Notebook on a nanobody against an acylphosphatase

The target was an acylphosphatase from the candidate division Zixibacteria, a member of a family of small enzymes that split acyl phosphates. The surface covered by the binder centered on a helix that displayed Trp22, Trp25, Arg26 and Asn29. Beside it lay a loop running from Gly66 to Arg68, and Ile91 on a strand formed another edge. The patch was therefore both greasy and positively charged, with two large tryptophans at its heart.

Target sequence: MAGRKGLHIVVWGVVQGVGFRWFVWRTANRFDLKGYVRNRFDGGVETYAEGDESALQEFLEEIRIGPRSAHISRVDINWVEYNGKYTEFRIEP

The binder was a nanobody, a single antibody domain that reaches its target mostly through three loops, CDR1, CDR2 and CDR3. Residues were numbered sequentially along each chain. In the starting model, Val33, Ala50, Ala96, Phe98 and Leu109 met Trp22, while Leu52 and Ser58 lay against Trp25. CDR3 also reached Arg68, where Asp101 formed a salt bridge.

Starting binder sequence: QVQLQESGGGLVQAGGSLRLSCAASGTLSSLAVMGWYRQAPGKEREFVAAILTNGIASYADSVKGRFTISRDNAKNTVYLQMNSLKPEDTAVYYCAVFNDDPDTGRFYLYWGQGTQVTVSS

Backbone model:
Amino acid sequence: MAGRKGLHIVVWGVVQGVGFRWFVWRTANRFDLKGYVRNRFDGGVETYAEGDESALQEFLEEIRIGPRSAHISRVDINWVEYNGKYTEFRIEP
Amino acid sequence: QVQLQESGGGLVQAGGSLRLSCAASGTLSSLAVMGWYRQAPGKEREFVAAILTNGIASYADSVKGRFTISRDNAKNTVYLQMNSLKPEDTAVYYCAVFNDDPDTGRFYLYWGQGTQVTVSS
């Protein structure tokens, strides 16, 4: 598992209802990352991605940009150990 | 800009099937995502299914195993085959497309006007 990590990101702002979960899901699939993305009750969008560390760095940079209609006011980032329990990247409620 | 037209909604008995279609006008990026959301009365709009150009799909847990999303890239059309329908599937179903903005190069989400699906018990 050389170079494999987990990355937990929460974004806040105008981030729900603007295609953010689809943006994240497409981006994760392009980088062969596994995990999930979901809307939070507090209005944020939460994602966990795992895979190659360099792919996760690129994923993070894409998340910082976001879709056209989003306005990101805050990004919380937490690097974690690779979980290994995900076989796909899921879009959750 | 992209415009979306849904079709195929209607009234069906529980256990029945419907097939929704949505045609997108305009130019879609090779990275465009197509899919479906739904909104029941008094509830927030919720994700149903999405599909990438290469056919990779994702489904909400509530529909997994019952619904199948597909797309015809040549026609810029996405389909939702809905089987084993339940009364709780009753909602307005919205086609959605996540496509590029030609002015900025960033992607954003387009919505259809919705089609009503009603499942009677």
């Amino acid at each position: 598992m050389a170079g494999r990590k987990g990355l937990h990101i929460v974004v806040w702002g105008v981030v729900q209802g603007v295609g953010f979960r689809w943006f994240v899901w497409r981006t994760a699939n392009r980088f062969d990352l596994k995990g999930y993305v979901r809307n939070r009750f507090d209005g944020g969008v939460e994602t966990y991605a795992e895979g190659d560390e360099s792919a996760l760095q690129e994923f993070l940079e894409e998340i910082r940009i976001g879709p056209r209609s989003a306005h990101i006011s805050r990004v919380d980032i937490n690097w974690v150990e690779y979980n290994g329990k995900y076989t796909e990247f899921r879009i959750e409620p | 800009q992209v415009q979306l037209q849904e079709s195929g909604g209607g009234l069906v008995q529980a256990g029945g099937s419907l097939r929704l279609s949505c045609a997108a006008s305009g130019t879609l990026s090779s990275l465009a995502v197509m899919g479906w959301y739904r909104q029941a009365p008094g509830k927030e709009r919720e994700f149903v299914a999405a599909i990438l150009t290469n056919g990779i799909a994702s489904y909400a847990d509530s529909v997994k195993g019952r619904f199948t999303i597909s797309r015809d890239n040549a026609k810029n059309t996405v389909y939702l085959q809905m089987n084993s329908l339940k009364p709780e599937d009753t909602a307005v179903y919205y086609c959605a497309v996540f496509n590029d903005d030609p002015d900025t190069g960033r992607f954003y989400l387009y919505w259809g006007q919705g089609t009503q699906v009603t499942v009677s018990s």

Every structure and every effect on binding described here was computed, not measured, and whether any design truly binds is unknown. Each mutation was made in the parent sequence, meaning the best design up to that point, and was kept only if the prediction improved.

1. The first design put glutamine in place of Leu52 in CDR2. The glutamine variant was predicted to show much weaker binding than the parent sequence, which stayed as it was. Leu52 had rested on the target's Trp25, Arg26 and Asn29. With Gln52 the model no longer settled on a trustworthy placement, so no new contacts could be read. A likely reason is that glutamine's polar end was a poor substitute for a greasy side chain against Trp25.

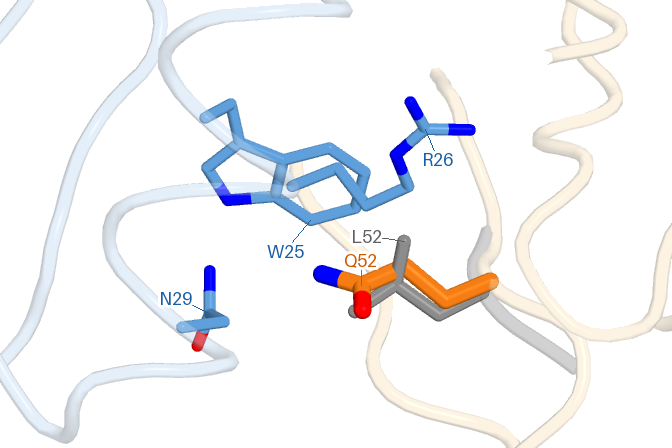
Glutamine in place of Leu52 (new side chain orange, old one gray), laid onto the earlier design's pose, with target residues Trp25, Arg26 and Asn29 in blue. Only one of the repeated predictions is pictured each time, with dashes for its possible hydrogen bonds; the discussion ignores those that don't recur across predictions.

2. The next mutation was aspartate in place of Ala96, at the start of CDR3. With Asp96 installed, the binder was predicted to be far inferior, and the parent sequence was retained. Ala96 had sat against the target's Trp22. The aspartate model gave no dependable placement. Putting a negative charge where a small, nonpolar group had met an aromatic ring probably carried a heavy cost.

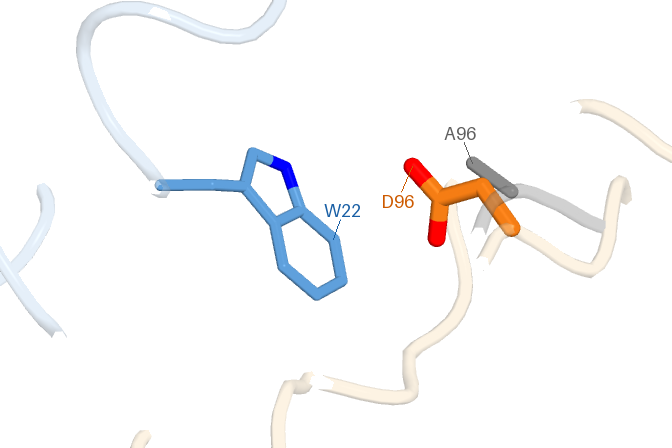
Aspartate in place of Ala96, with target residue Trp22.

3. Serine then replaced Phe98 in CDR3. As far as binding the target went, this mutation was predicted to be detrimental, and it was dropped. Phe98 had touched Gly19, Trp22, Phe23, Arg26 and Pro67 of the target. In the new model the binder sat differently: Ser98 hydrogen-bonded to Arg21 and touched Pro93. One polar bond probably could not make up for the broad aromatic surface that had been lost.

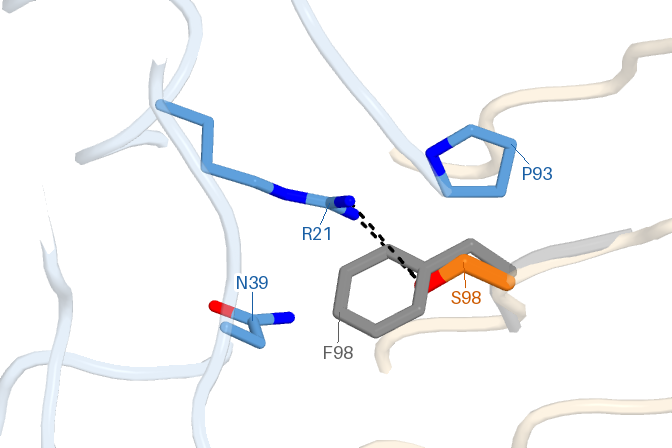
Serine in place of Phe98, with the old binder laid onto the new pose and target residues Arg21, Asn39 and Pro93 shown.

4. Methionine in place of Leu52 returned to the CDR2 position of the first design. Carrying Met52, the modelled complex appeared about as stable as the parent sequence, so the mutation was not carried forward. Met52 met the same target residues as leucine had, Trp25, Arg26 and Asn29. Both side chains are nonpolar and similar in size, which may be why the exchange was tolerated here.

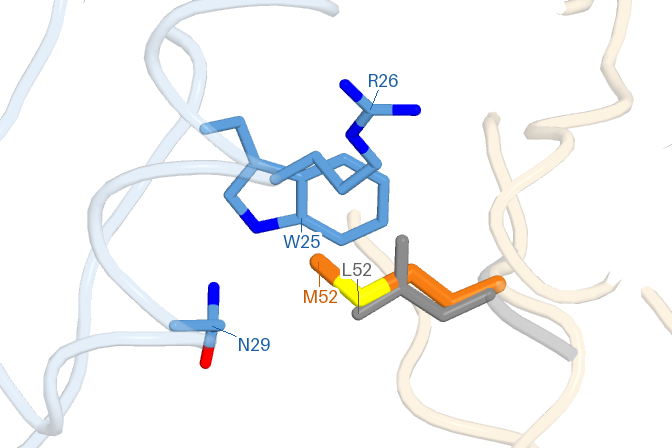
Methionine in place of Leu52, with target residues Trp25, Arg26 and Asn29.

5. Isoleucine in place of Ala50 enlarged a small CDR2 side chain. Predicted affinity for the target after this mutation: greatly reduced. The parent sequence was unchanged. Ala50 had fitted against both Trp22 and Trp25, whereas the isoleucine model offered no reliable placement. The larger side chain was probably too bulky for the space beside the two tryptophans.

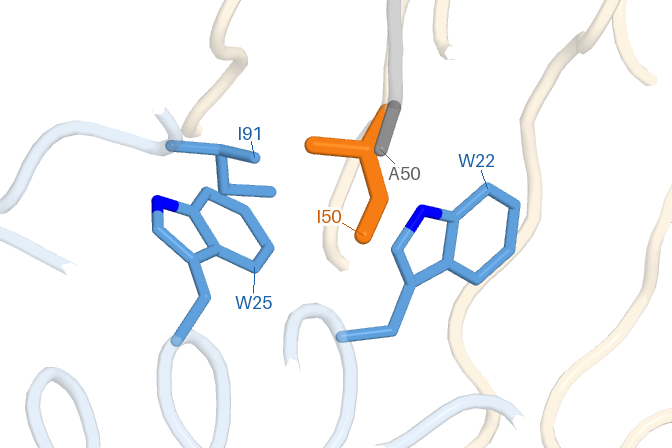
Isoleucine in place of Ala50, with target residues Trp22, Trp25 and Ile91.

6. Threonine in place of Tyr108 changed the far end of CDR3. The threonine variant was predicted to show stronger binding than the parent sequence, and Thr108 was carried forward. Tyr108 had lain against the target's Arg68. Thr108 kept that contact and added a hydrogen bond to Ser69. The added polar contact may account for the gain, with the smaller side chain still able to cover Arg68.

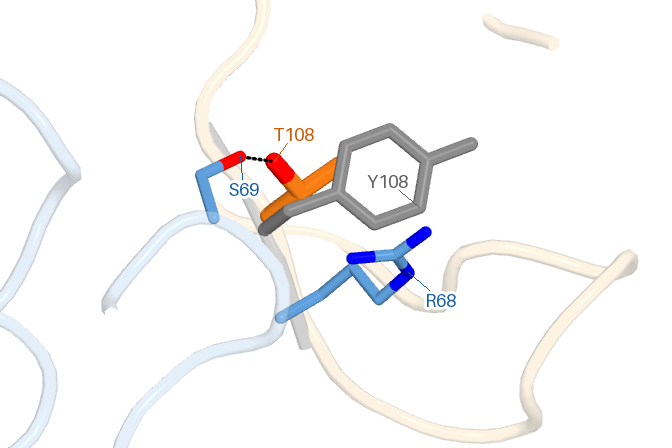
Threonine in place of Tyr108, with target residues Arg68 and Ser69.

7. Glycine in place of Ser58 removed a side chain from CDR2. With Gly58 installed, the binder was predicted to be far inferior, and serine was kept. Ser58 had touched Trp25 and Ile91, but Gly58 only grazed Trp25. Elsewhere, Val33 lost Trp25, Phe98 lost Gly19 and Leu109 lost Val18. Without a side chain, glycine probably left the edge near Ile91 poorly filled.

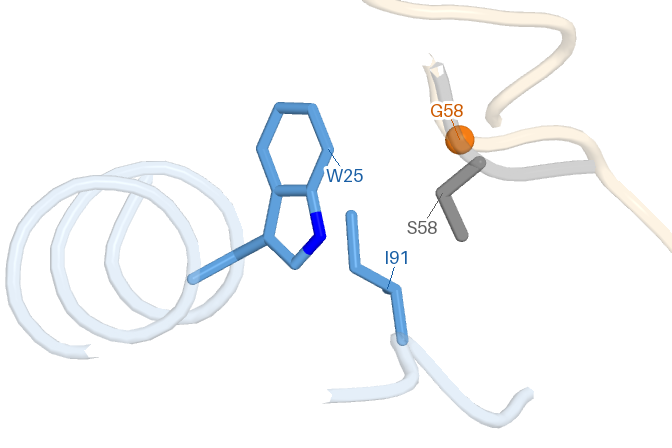
Glycine in place of Ser58, with target residues Trp25 and Ile91.

8. Serine in place of Thr104 trimmed a CDR3 side chain by one methyl group. As far as binding the target went, the mutation was predicted to be roughly neutral, and it was not adopted. Both Thr104 and Ser104 rested on the target's Arg68. The two are small and carry a hydroxyl, so the similar result was plausible.

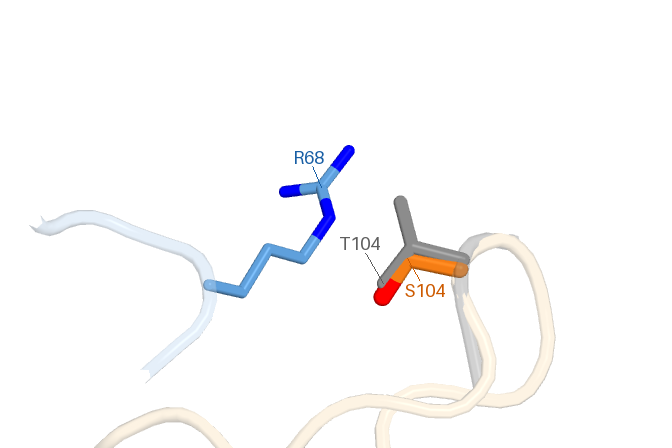
Serine in place of Thr104, with target residue Arg68.

9. Serine in place of Ala32 altered CDR1. Carrying Ser32, the modelled complex appeared more stable than the parent sequence, and the mutation joined Thr108 in the new parent. Neither Ala32 nor Ser32 had a steady contact with the target. The contacts therefore did not explain the gain.

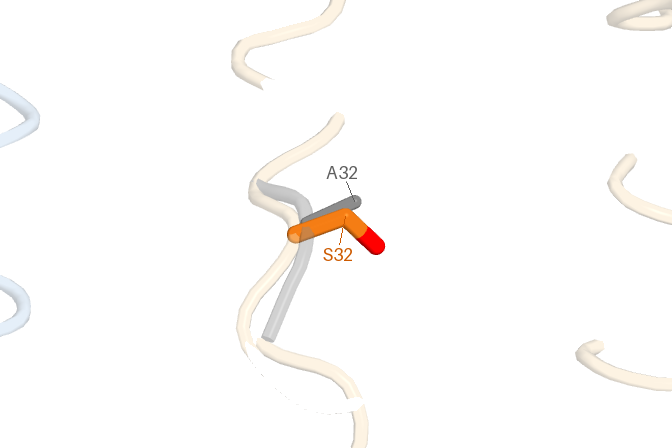
Serine in place of Ala32, with no target residue close enough to be drawn.

10. Serine in place of Thr104 was examined again, now alongside Ser32 and Thr108. Predicted affinity for the target after this mutation: about unchanged. Threonine stayed in the parent sequence. As before, either side chain rested on Arg68, and the missing methyl group seemed to matter little in this setting too.

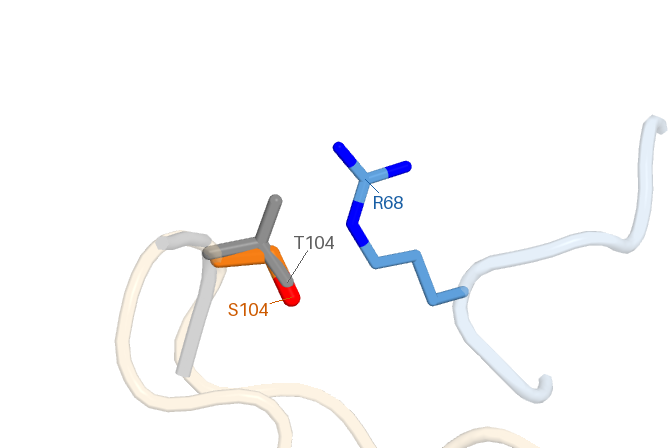
Serine in place of Thr104 in the updated parent, with target residue Arg68.

11. Valine in place of Ala57 enlarged another CDR2 side chain. The valine variant was predicted to show weaker binding than the parent sequence, and it was set aside. Both Ala57 and Val57 merely brushed Trp25. The losses lay elsewhere: the backbone hydrogen bond from Leu31 to Arg26, and the bond from Thr108 to Ser69. The extra bulk may have disturbed the fit indirectly.

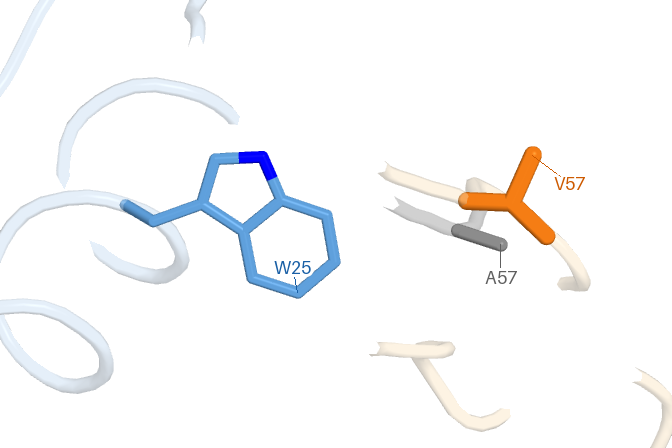
Valine in place of Ala57, with target residue Trp25.

12. Methionine in place of Leu52 was then repeated in the updated parent. With Met52 installed, the binder was this time predicted to be inferior, and leucine remained. Met52 still touched Trp25, Arg26 and Asn29, just as Leu52 did. The contacts gave no reason for the poorer result, nor for its difference from the earlier comparison.

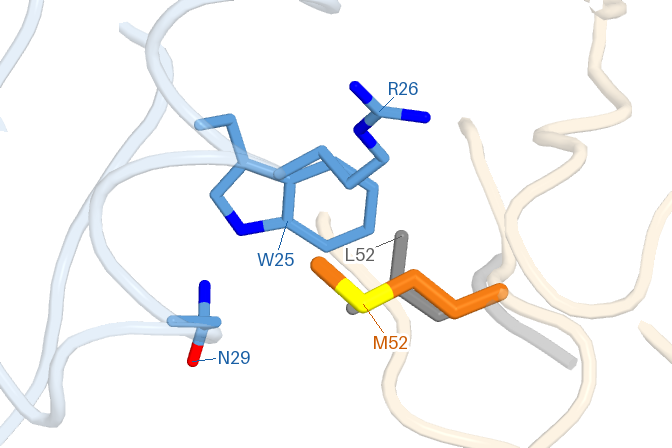
Methionine in place of Leu52 in the updated parent, with target residues Trp25, Arg26 and Asn29.

13. Glycine in place of Ser58 was also repeated in that parent. As far as binding the target went, it was predicted to be detrimental, and Ser58 stayed. The serine had touched Trp25 and Ile91, while glycine kept only a faint contact with Trp25. The missing side chain again offered a plausible reason.

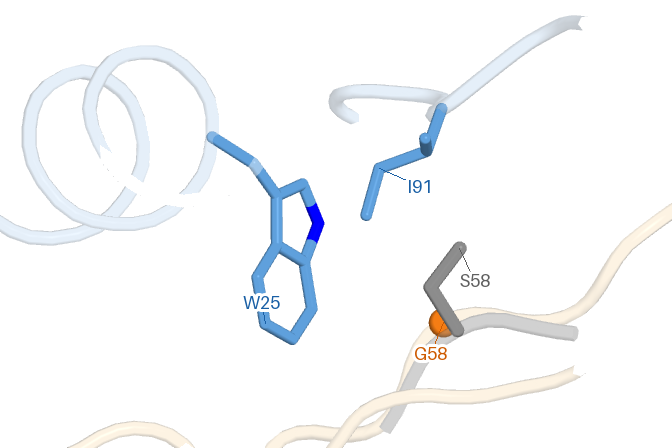
Glycine in place of Ser58 in the updated parent, with target residues Trp25 and Ile91.

14. Isoleucine in place of Leu31 changed the shape of a CDR1 side chain while leaving it nonpolar. Carrying Ile31, the modelled complex appeared less stable than the parent sequence, so leucine was retained. Leu31 had covered Arg26 and bonded to it through its backbone; Ile31 made no steady contact. Thr108 also lost Ser69 and Leu109 lost Val18, although Phe107 gained Phe23. Isoleucine's different branching may have suited the spot less well.

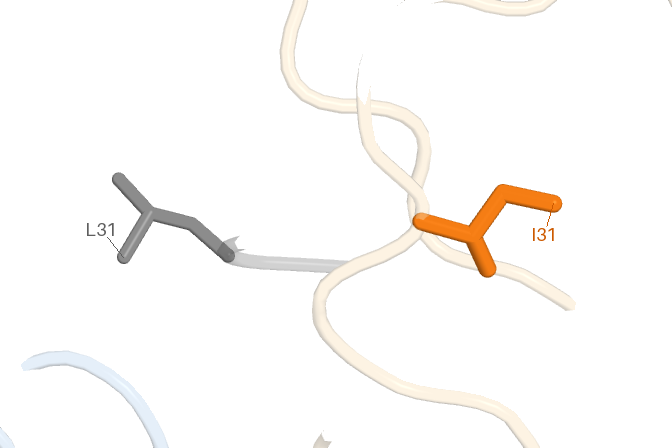
Isoleucine in place of Leu31, with the old binder laid onto the new pose and no target residue close enough to be drawn.

15. Proline in place of Leu109 came at the end of CDR3. Predicted affinity for the target after this mutation: reduced. Leu109 was kept. It had touched Val18, Gly19 and Trp22, whereas Pro109 only skimmed Ser69. Phe98 lost Phe23 and Pro67, and Thr104 lost Arg68. New contacts included a salt bridge from Asp100 to Arg26, with Leu31 reaching Arg30 and Phe107 reaching Trp22. These probably did not repay the loss of leucine's greasy surface.

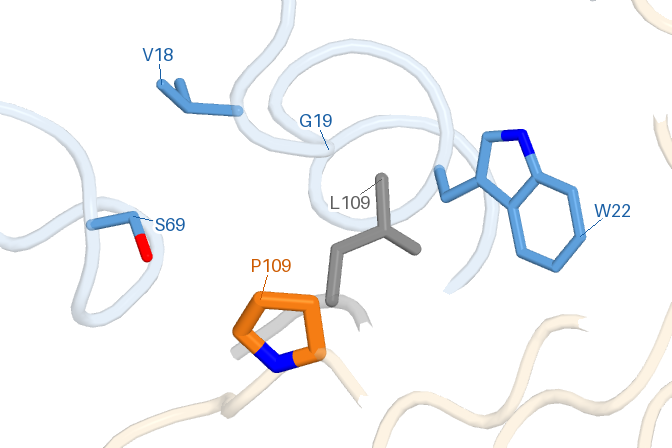
Proline in place of Leu109, with target residues Val18, Gly19, Trp22 and Ser69.

16. Serine in place of Asp101 removed a negative charge from CDR3. The serine variant was predicted to show binding about on par with the parent sequence, which was left alone. Asp101 had formed a salt bridge with Arg68, and Ser101 made no steady contact. The charge pair therefore seemed to add little to the prediction, perhaps because other CDR3 residues also held Arg68.

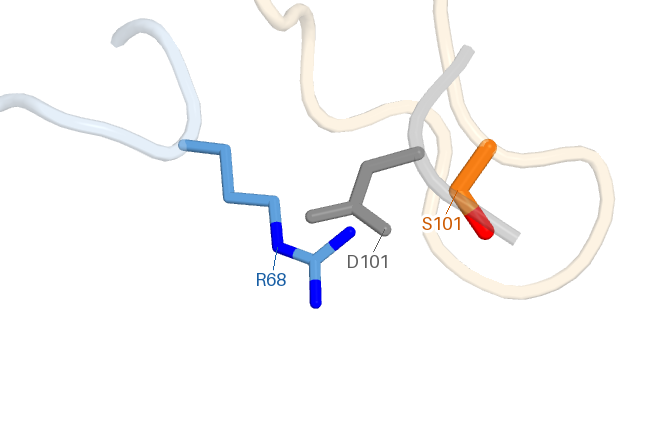
Serine in place of Asp101, with target residue Arg68.

17. Alanine in place of Gly35 added a methyl group at the end of CDR1. With Ala35 installed, the binder was predicted to be inferior, and glycine stayed. Gly35 itself had only grazed Trp22, but with alanine both Val33 and Tyr37 lost their packing against that tryptophan, and Leu31 lost its backbone bond to Arg26. Asp100 gained a salt bridge with Arg26, Leu31 touched Arg30 and Phe107 touched Trp22. The added methyl probably upset a tight fit around Trp22.

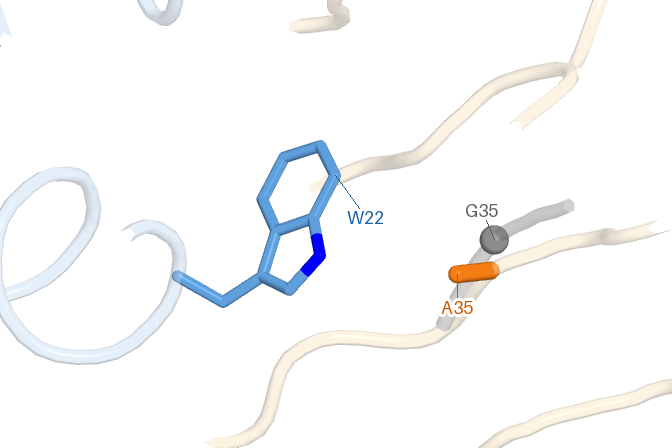
Alanine in place of Gly35, with target residue Trp22.

18. Tryptophan in place of Phe107 enlarged an aromatic side chain in CDR3. As far as binding the target went, the mutation was predicted to be detrimental, and it was not kept. Trp107 preserved both the packing on Arg26 and the backbone-to-backbone hydrogen bond with Arg68. Around it, however, Leu31 shifted its contact from Arg26 to Arg30, Thr108 lost Ser69 and Leu109 lost Val18. The larger ring system may have displaced its neighbors.

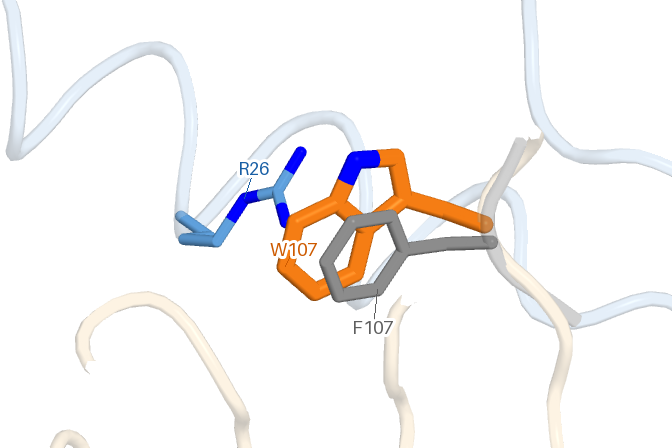
Tryptophan in place of Phe107, with target residue Arg26.

The best design overall was the starting nanobody with two mutations, threonine in place of Tyr108 and serine in place of Ala32. It was predicted to bind far better than the start, though confidence in its modelled interface was only moderate.

Best binder sequence: QVQLQESGGGLVQAGGSLRLSCAASGTLSSLSVMGWYRQAPGKEREFVAAILTNGIASYADSVKGRFTISRDNAKNTVYLQMNSLKPEDTAVYYCAVFNDDPDTGRFTLYWGQGTQVTVSS

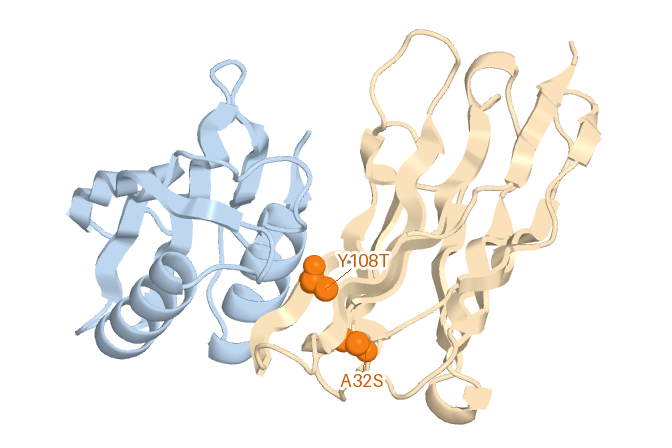
The whole complex, with the target in pale blue, the binder in pale orange and the side chains that differ from the start, Ser32 and Thr108, as orange spheres.

What this target wants from a binder

The predictions favored a closely fitted, mostly nonpolar surface around Trp22 and Trp25. Small side chains suited positions 50 and 96: isoleucine at the first and aspartate at the second each cost the model its dependable placement. Phe98 and Leu109 supplied broad greasy contact, and neither serine at 98 nor proline at 109 replaced it. At position 52 a nonpolar side chain was favored over glutamine. Leucine was the safer choice, since methionine matched it once and fell behind once.

Around this core, the predictions favored serine over glycine at position 58, beside Trp25 and Ile91, and leucine over isoleucine at position 31, near Arg26. Added bulk was unfavorable at positions 35, 57 and 107, even where the altered residue's own contacts hardly changed.

Near Arg68 and Ser69, small hydroxyl-bearing side chains did well. Threonine at 108 was favored over tyrosine, and serine and threonine at 104 were nearly interchangeable. The salt bridge from Asp101 to Arg68 looked dispensable, so a charge pair on this basic surface should not be assumed to help. Serine at position 32 was also favored, but without a target contact to explain it, that preference is best taken as an observation about this binder rather than a rule for the target.